A binder to MxaH, a protein from Methylobacteriaceae, had to satisfy two kinds of surface at once. The site combined a greasy helix near the target's N-terminus with a patch where hydrophobic side chains lay among charged groups and amides, which are costly to bury without a partner. All the structures and outcomes here were predicted by computer, and none was tested experimentally.

The target sequence was: MRRLSFVSLVLAALGGCGETDEDQAKTEEQSVVATQSDTDTPAWLSPTDAMDTGRWLASREAGRPLSNDDAASAQMRRSLGQAQSFFIEDPRMIANRTVQLGRMLSEAGKKETYEALLEGLTAVARSARGRQLFGEMCQHYFNTRRRGVDREASLAQLSERYGAQHTGEAKP

The starting design, an 81-residue minibinder with three helices, was: DDDDEDERFSDLYRELYRAFLFLFDRFFRDGYSEERARRFLRAFLRAARRILRRRGVAQWYNDDDIRFYIRKFLRYLRRNQ

Computed backbone of the complex, before any changes:
């Protein structure tokens, strides 16, 4: 009881509905220039960016700014919406990690599109009980691919492993 | 241990949540203050980074991501009163 009464106060200390300015500044200074322009596509999507996450991810894949009306932007919004149901991370975190994974794979000579990565990992998560950690799954996928296992076999291995796991009745 | 052989993909979230609960109780059992909340947040960030490094996944989670998990855990705790 006493612990639960403090939860709202701690959430307020974190900035409840948003991030602190200090946290945003540290993140943005390191990786990206935050922008509000529809024509600019930042290298990393910050918590304060107003840009639609699907449009951002599709623009990053295309290598140029896309409109919200673009078919690729619409498809990416749908893919992120589906992913959100199976992962603990929010769409912004998922999109950023999709780009990170795609970059790592490209550097390893195993290039895949962001849409293909998102679709494949979402299917793996769908086979599991409960929501999964996207970043952790990215690491496992990259490790399998780096060992020379192709995309289809890597996803199948992960799906089998995730489908066999137990989440229990309640989280600790 | 036998129950967890195929749960390694979900164990990380549970480990983070267990560390969260331990530190939450430790820092707030004697009451709330903003200073205690700041110390709790720093302690959890440190503990979470250690866990993530041990699990080999630290490159996927920066401080903002760890703060996101604190919010998730707090909301989960509030919902499951």
């Amino acid at each position: 009881m006493r612990r639960l009464s403090f939860v709202s106060l701690v959430l307020a200390a974190l900035g409840g509905c948003g991030e602190t300015d200090e946290d945003q500044a540290k993140t943005e200074e390191q990786s990206v220039v935050a922008t509000q322009s529809d024509t600019d596509t930042p290298a990393w999507l910050s918590p304060t960016d107003a840009m639609d996450t699907g449009r951002w991810l599709a623009s990053r894949e295309a290598g140029r700014p896309l409109s919200n009306d673009d078919a690729a932007s619409a498809q990416m919004r749908r893919s992120l919406g589906q992913a959100q149901s199976f992962f603990i991370e929010d769409p912004r975190m998922i999109a950023n990690r999709t780009v990170q994974l795609g970059r790592m794979l490209s550097e390893a000579g195993k290039k895949e599109t962001y849409e293909a990565l998102l679709e494949g990992l979402t299917a793996v998560a769908r086979s599991a009980r409960g929501r999964q950690l996207f970043g952790e799954m990215c690491q496992h996928y990259f490790n399998t691919r780096r060992r020379g296992v192709d995309r289809e076999a890597s996803l199948a291995q992960l799906s089998e492993r995730y489908g066999a796991q137990h989440t229990g009745e309640a989280k600790p | 241990d036998d129950d967890d052989e195929d749960e390694r993909f979900s164990d990380l979230y549970r480990e983070l949540y267990r560390a969260f609960l331990f530190l939450f109780d430790r820092f707030f059992r004697d009451g709330y203050s903003e200073e205690r909340a700041r110390r709790f947040l720093r302690a959890f960030l440190r503990a979470a980074r250690r866990i993530l490094r041990r699990r080999g996944v630290a490159q996927w989670y920066n401080d903002d991501d760890i703060r996101f998990y604190i919010r998730k855990f707090l909301r989960y705790l509030r919902r499951n009163q």

Binder Phe24, Phe28, Tyr32 and Leu74 lay against the greasy helix. On the mixed patch, the loop carrying Gln59, Trp60 and Tyr61 combined packing with hydrogen bonds, while Leu12, Tyr13 and Tyr69 gathered around target Ile88 and Leu133. Each mutant was compared with its parent, the best design up to that point.

L12H, in the first helix, came out far behind in the prediction. Like the leucine, the histidine lay against target Leu133 and Glu136, and it added a hydrogen bond to Glu136. Binder Tyr61, however, lost its bond to the backbone of target Gly135. A polar ring was probably a poor exchange for hydrocarbon beside Leu133.

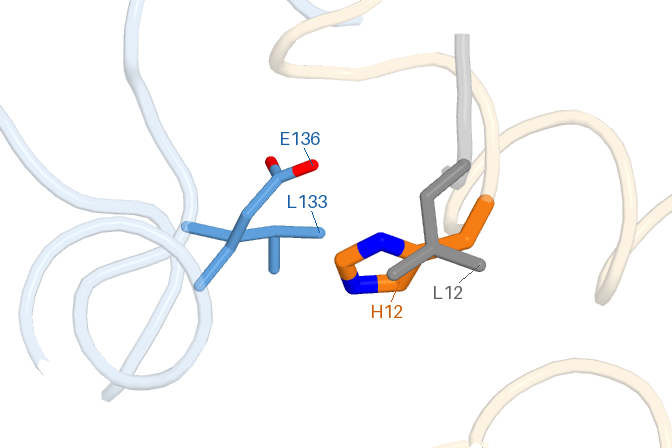
L12H is shown beside target Leu133 and Glu136, with the old side chain gray, the new one orange and target residues blue. Throughout, dashed lines are the polar contacts of just the one model drawn; only those that persist from model to model count as bonds in the text.

R8P, in the binder's N-terminal loop, finished about level with the parent. The arginine had only grazed target Glu136, and the proline brushed Gly130 and Arg131 instead, so there was apparently little to lose or gain.

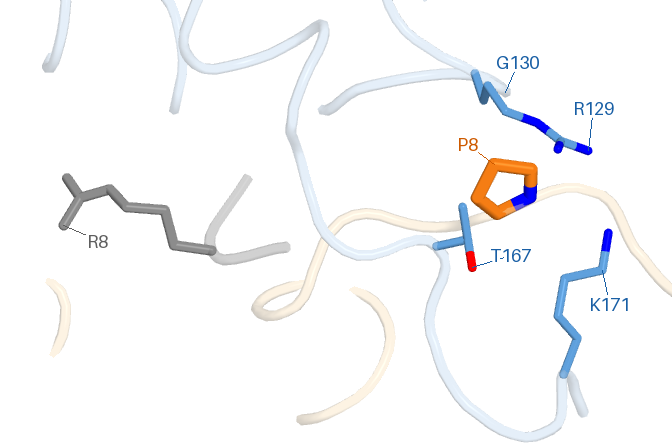
R8P is shown with target Arg129, Gly130, Thr167 and Lys171, the old binder overlaid on the new pose.

The first-helix mutant Y13R came out behind. Arginine kept the tyrosine's contacts with target Ile88 and Leu133 and gained a hydrogen bond to the backbone of Arg131. Its flexible, charged chain presumably covered that hydrophobic pair less well than a flat ring did.

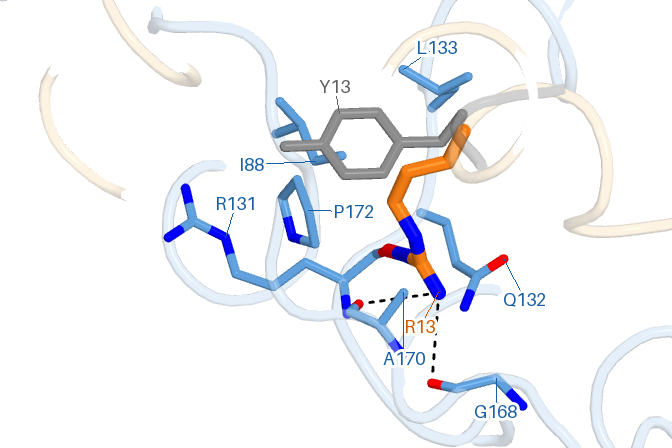
Y13R appears with nearby target residues, including Ile88, Arg131 and Leu133.

L74A, in the third helix, made no real difference to the prediction. Leucine had reached target Val7, Val10 and Leu11, whereas alanine reached only Leu11. Binder Arg71 picked up a contact with target Leu14, which may have offset the loss.

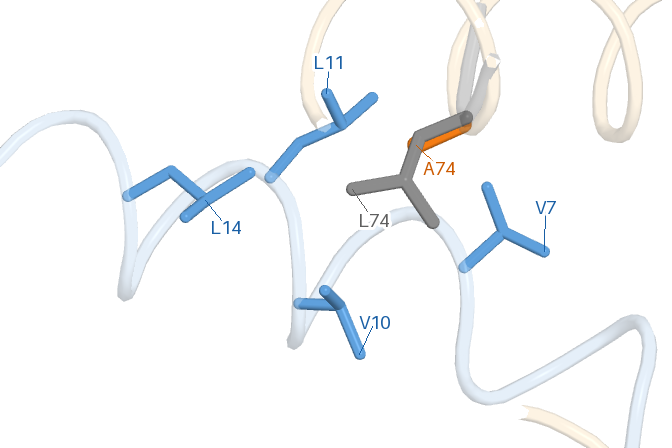
L74A faces target Val7, Val10, Leu11 and Leu14.

With Y69K, also in the third helix, the design roughly tied with its parent. The tyrosine had rested on target Ile88 and Leu133 and hydrogen-bonded to Glu89, and lysine traded all this for a salt bridge to Asp90. The binder also shifted, rearranging its contacts along the greasy helix, so the tie need not mean that the two side chains were equivalent.

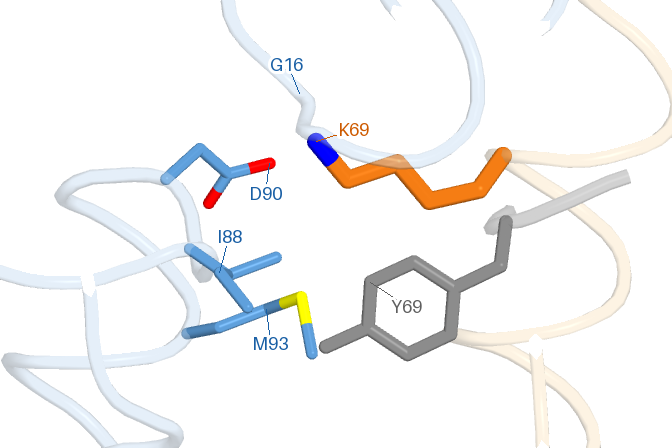
Y69K is shown with target Gly16, Ile88, Asp90 and Met93, the old binder superposed on the new pose.

S33T, in the loop after the first helix, came out ahead in the prediction and became the new parent. Neither serine nor threonine made a lasting contact with the target. Elsewhere, binder Asp64 now met target Pro47, and binder Arg71 met target Leu14. The branched threonine may have restricted the loop's shape, but no direct contact explained the gain.

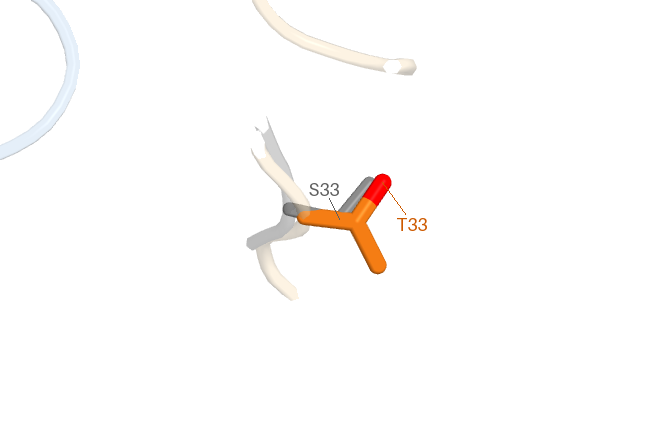
S33T is shown with no target residue near enough to draw.

On this Thr33 parent, N62D left the prediction essentially unchanged. The asparagine, in the loop before the third helix, had skimmed target Trp44 and Arg97, and aspartate formed a salt bridge with Arg97. That arginine had been paired with binder Asp65 from the start, so a second carboxylate perhaps only repaid the cost of shedding its water.

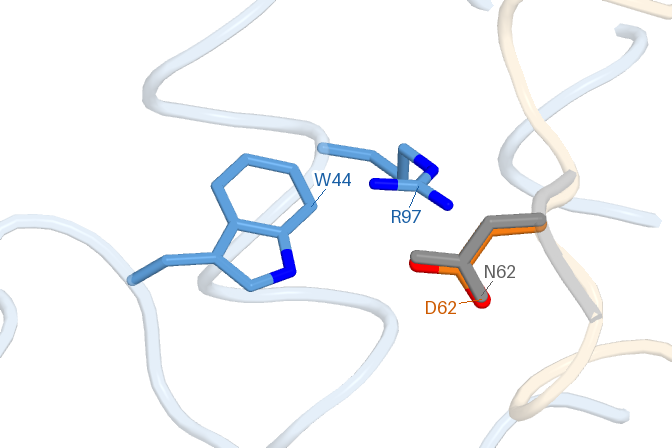
N62D sits beside target Trp44 and Arg97.

The third-helix substitution I70A also came out about even. Isoleucine had leaned on target Leu14, which alanine scarcely reached. Binder Leu74 now contacted Leu14, possibly standing in for the missing bulk.

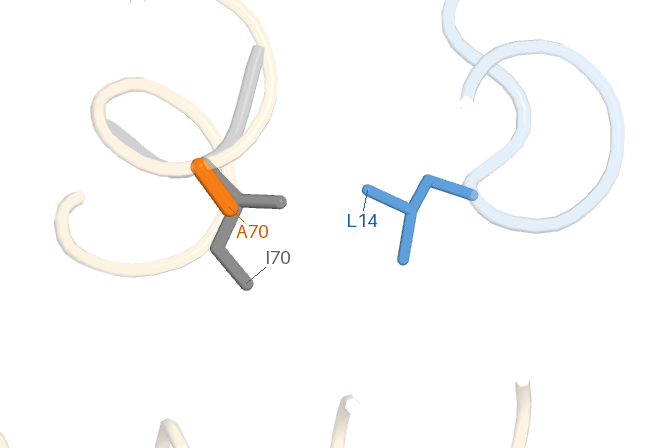
I70A is drawn with target Leu14.

L74M put the design far behind its parent. Methionine met the same target residues as leucine: Val7, Val10 and Leu11. Along the same binder helix, though, Tyr69 lost its contacts with target Glu89 and Met93, and Lys72 came off target Ile88. Since alanine had been tolerated here in the starting design, the longer chain may have nudged the helix out of place.

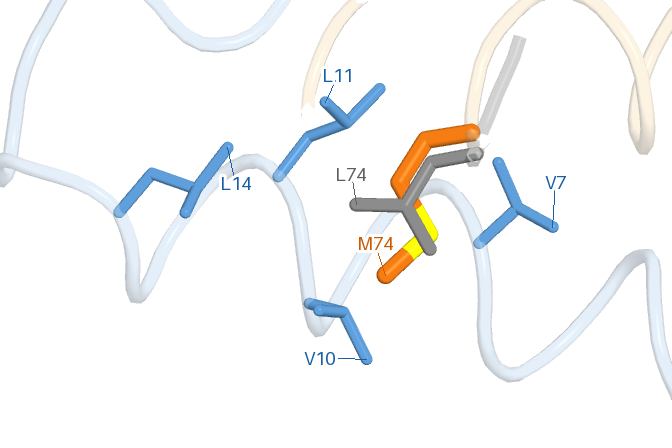
L74M lies by target Val7, Val10, Leu11 and Leu14.

The loop mutant N62Q fell far behind in the prediction. Glutamine kept only a glancing contact with target Trp44 and none with Arg97. Farther away, binder Phe24, Tyr32 and Arg71 each lost a contact with the greasy helix. Asparagine and aspartate share a length that may have suited this loop, but the local contacts hardly explained so large a drop.

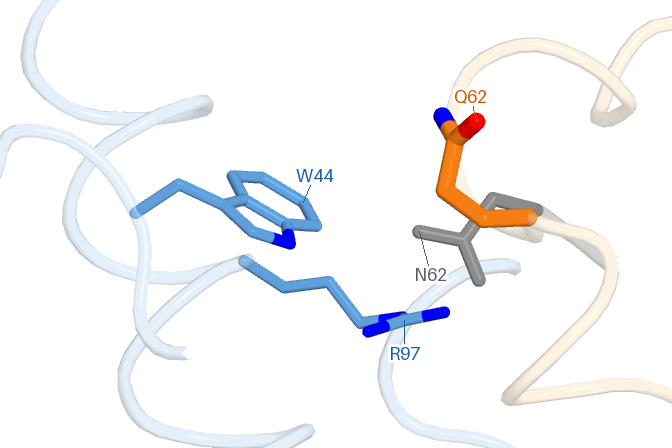
N62Q is shown near target Trp44 and Arg97.

F28E, in the first helix, came out neither clearly ahead nor behind. In the parent, the phenylalanine had touched target Val10. Glutamate instead lay along Arg3 and Phe6 and hydrogen-bonded to the Arg3 backbone, while binder Tyr32 left target Leu9 and Val10 and gained Ser5. The greasy helix seemed to accept either arrangement.

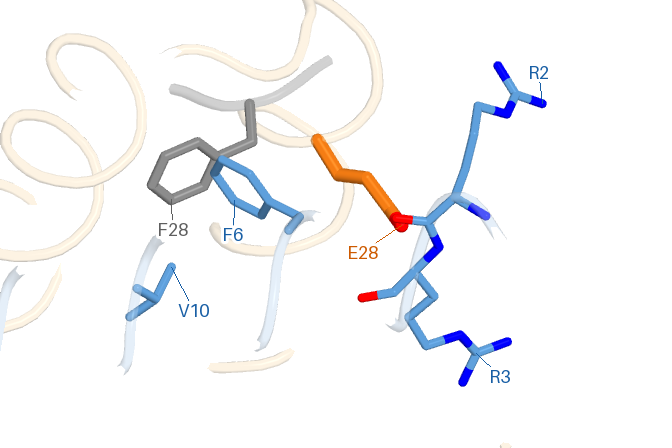
F28E appears with target Arg2, Arg3, Phe6 and Val10.

One turn earlier, F24Y likewise held level. The ring stayed against target Arg3, and the tyrosine added hydrogen bonds to the backbone of Leu4 and Phe6. Such bonds often just replace ones made to water, which could explain why they brought no advantage.

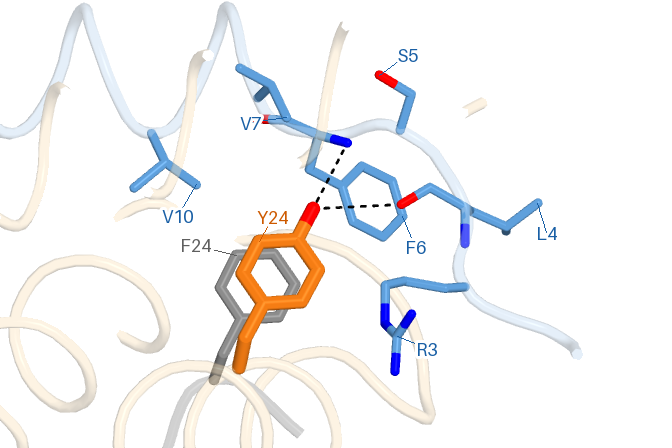
F24Y is drawn with target Arg3 through Val7, and Val10.

F24L came out behind the parent. Leucine lost the ring's contact with target Arg3 and found no stable replacement, and binder Phe40, Tyr69 and Arg71 lost packing too. Taken with the tyrosine result, this suggested that the position needed the reach of an aromatic ring.

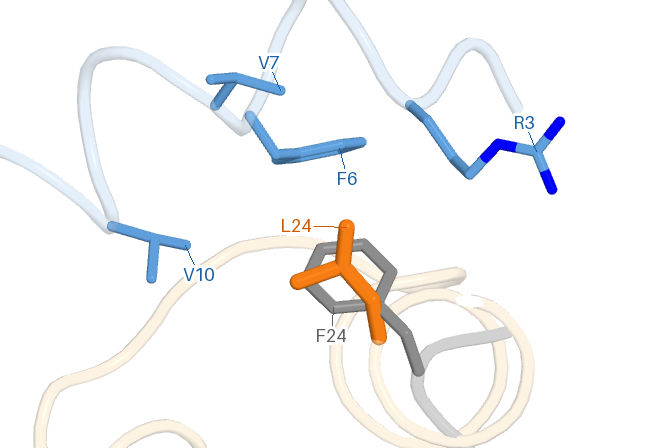
F24L is shown with target Arg3, Phe6, Val7 and Val10.

For Y13S, the prediction placed the mutant far behind. Serine hardly reached target Ile88 and Leu133, which the tyrosine had covered, and binder Tyr69 came away from target Met93. Arginine had kept both local contacts and cost less, so broad nonpolar cover seemed to be what mattered here.

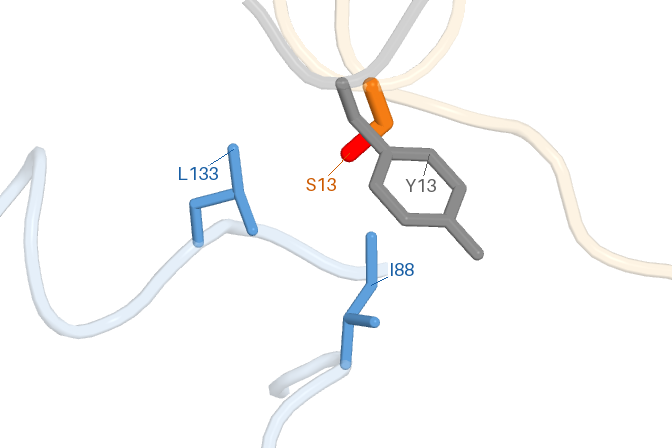
Y13S faces target Ile88 and Leu133.

V57T, in the loop leading to Trp60, also ended far behind. Threonine is nearly the shape of valine and kept its contacts with target Glu136 and Gln139, although binder Tyr69 lost those with target Glu89 and Met93. Swapping a methyl for a hydroxyl may have buried a polar group without a partner.

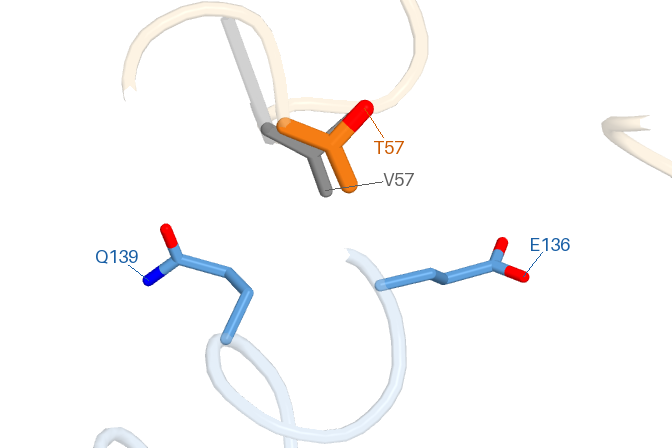
V57T sits next to target Glu136 and Gln139.

Y69F came out ahead in the prediction and was kept. Phenylalanine stayed on target Ile88 and Leu133 but gave up the tyrosine's contact with Met93 and its hydrogen bond to Glu89. Binder Tyr61 now rested against that glutamate, and binder Gln81 bonded to the backbone of target Leu4. Removing the hydroxyl may have let the ring settle more freely. The gain also made the lost Tyr69 contacts a doubtful explanation for the L74M and V57T results.

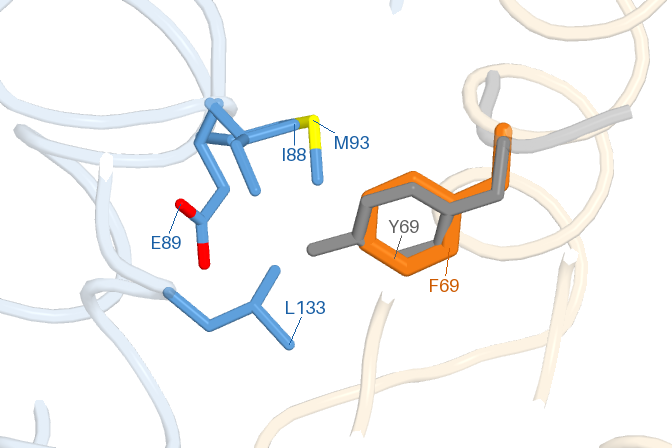
Y69F is shown among target Ile88, Glu89, Met93 and Leu133.

The best design overall, S33T+Y69F, came out far ahead of the start and had a confidently predicted interface. Its sequence was: DDDDEDERFSDLYRELYRAFLFLFDRFFRDGYTEERARRFLRAFLRAARRILRRRGVAQWYNDDDIRFFIRKFLRYLRRNQ

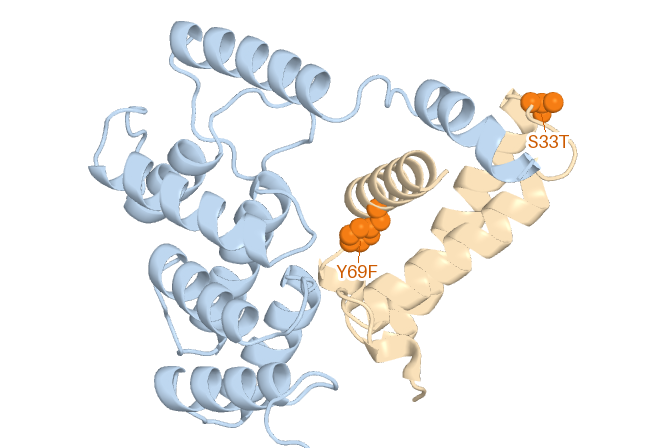
The whole final complex is shown with the target pale blue, the binder pale orange and the S33T+Y69F side chains as orange spheres.

What the predictions favored most clearly was nonpolar cover over target Ile88 and Leu133, supplied by leucine at binder position 12, a large ring at 13 and phenylalanine at 69. Beside this, Trp60 lay among target Arg97, Leu101, Met104 and Gln139, flanked by hydrogen bonds from Gln59 and Tyr61 and the salt bridge from Asp65. Those binder residues were never varied, so their importance was inferred from contacts alone. Around them, the predictions favored valine at 57 and a short asparagine or aspartate at 62.

Along the greasy helix, they preferred an aromatic ring at binder position 24 but tolerated glutamate at 28 and alanine at either 70 or 74. Threonine at 33 helped without any steady contact of its own. The substitutions to avoid were polar replacements at 12, 13 and 57, longer chains at 62 and 74, and loss of the ring at 24. No substitution that gave the new residue an extra hydrogen bond or salt bridge to the target came out ahead in the prediction.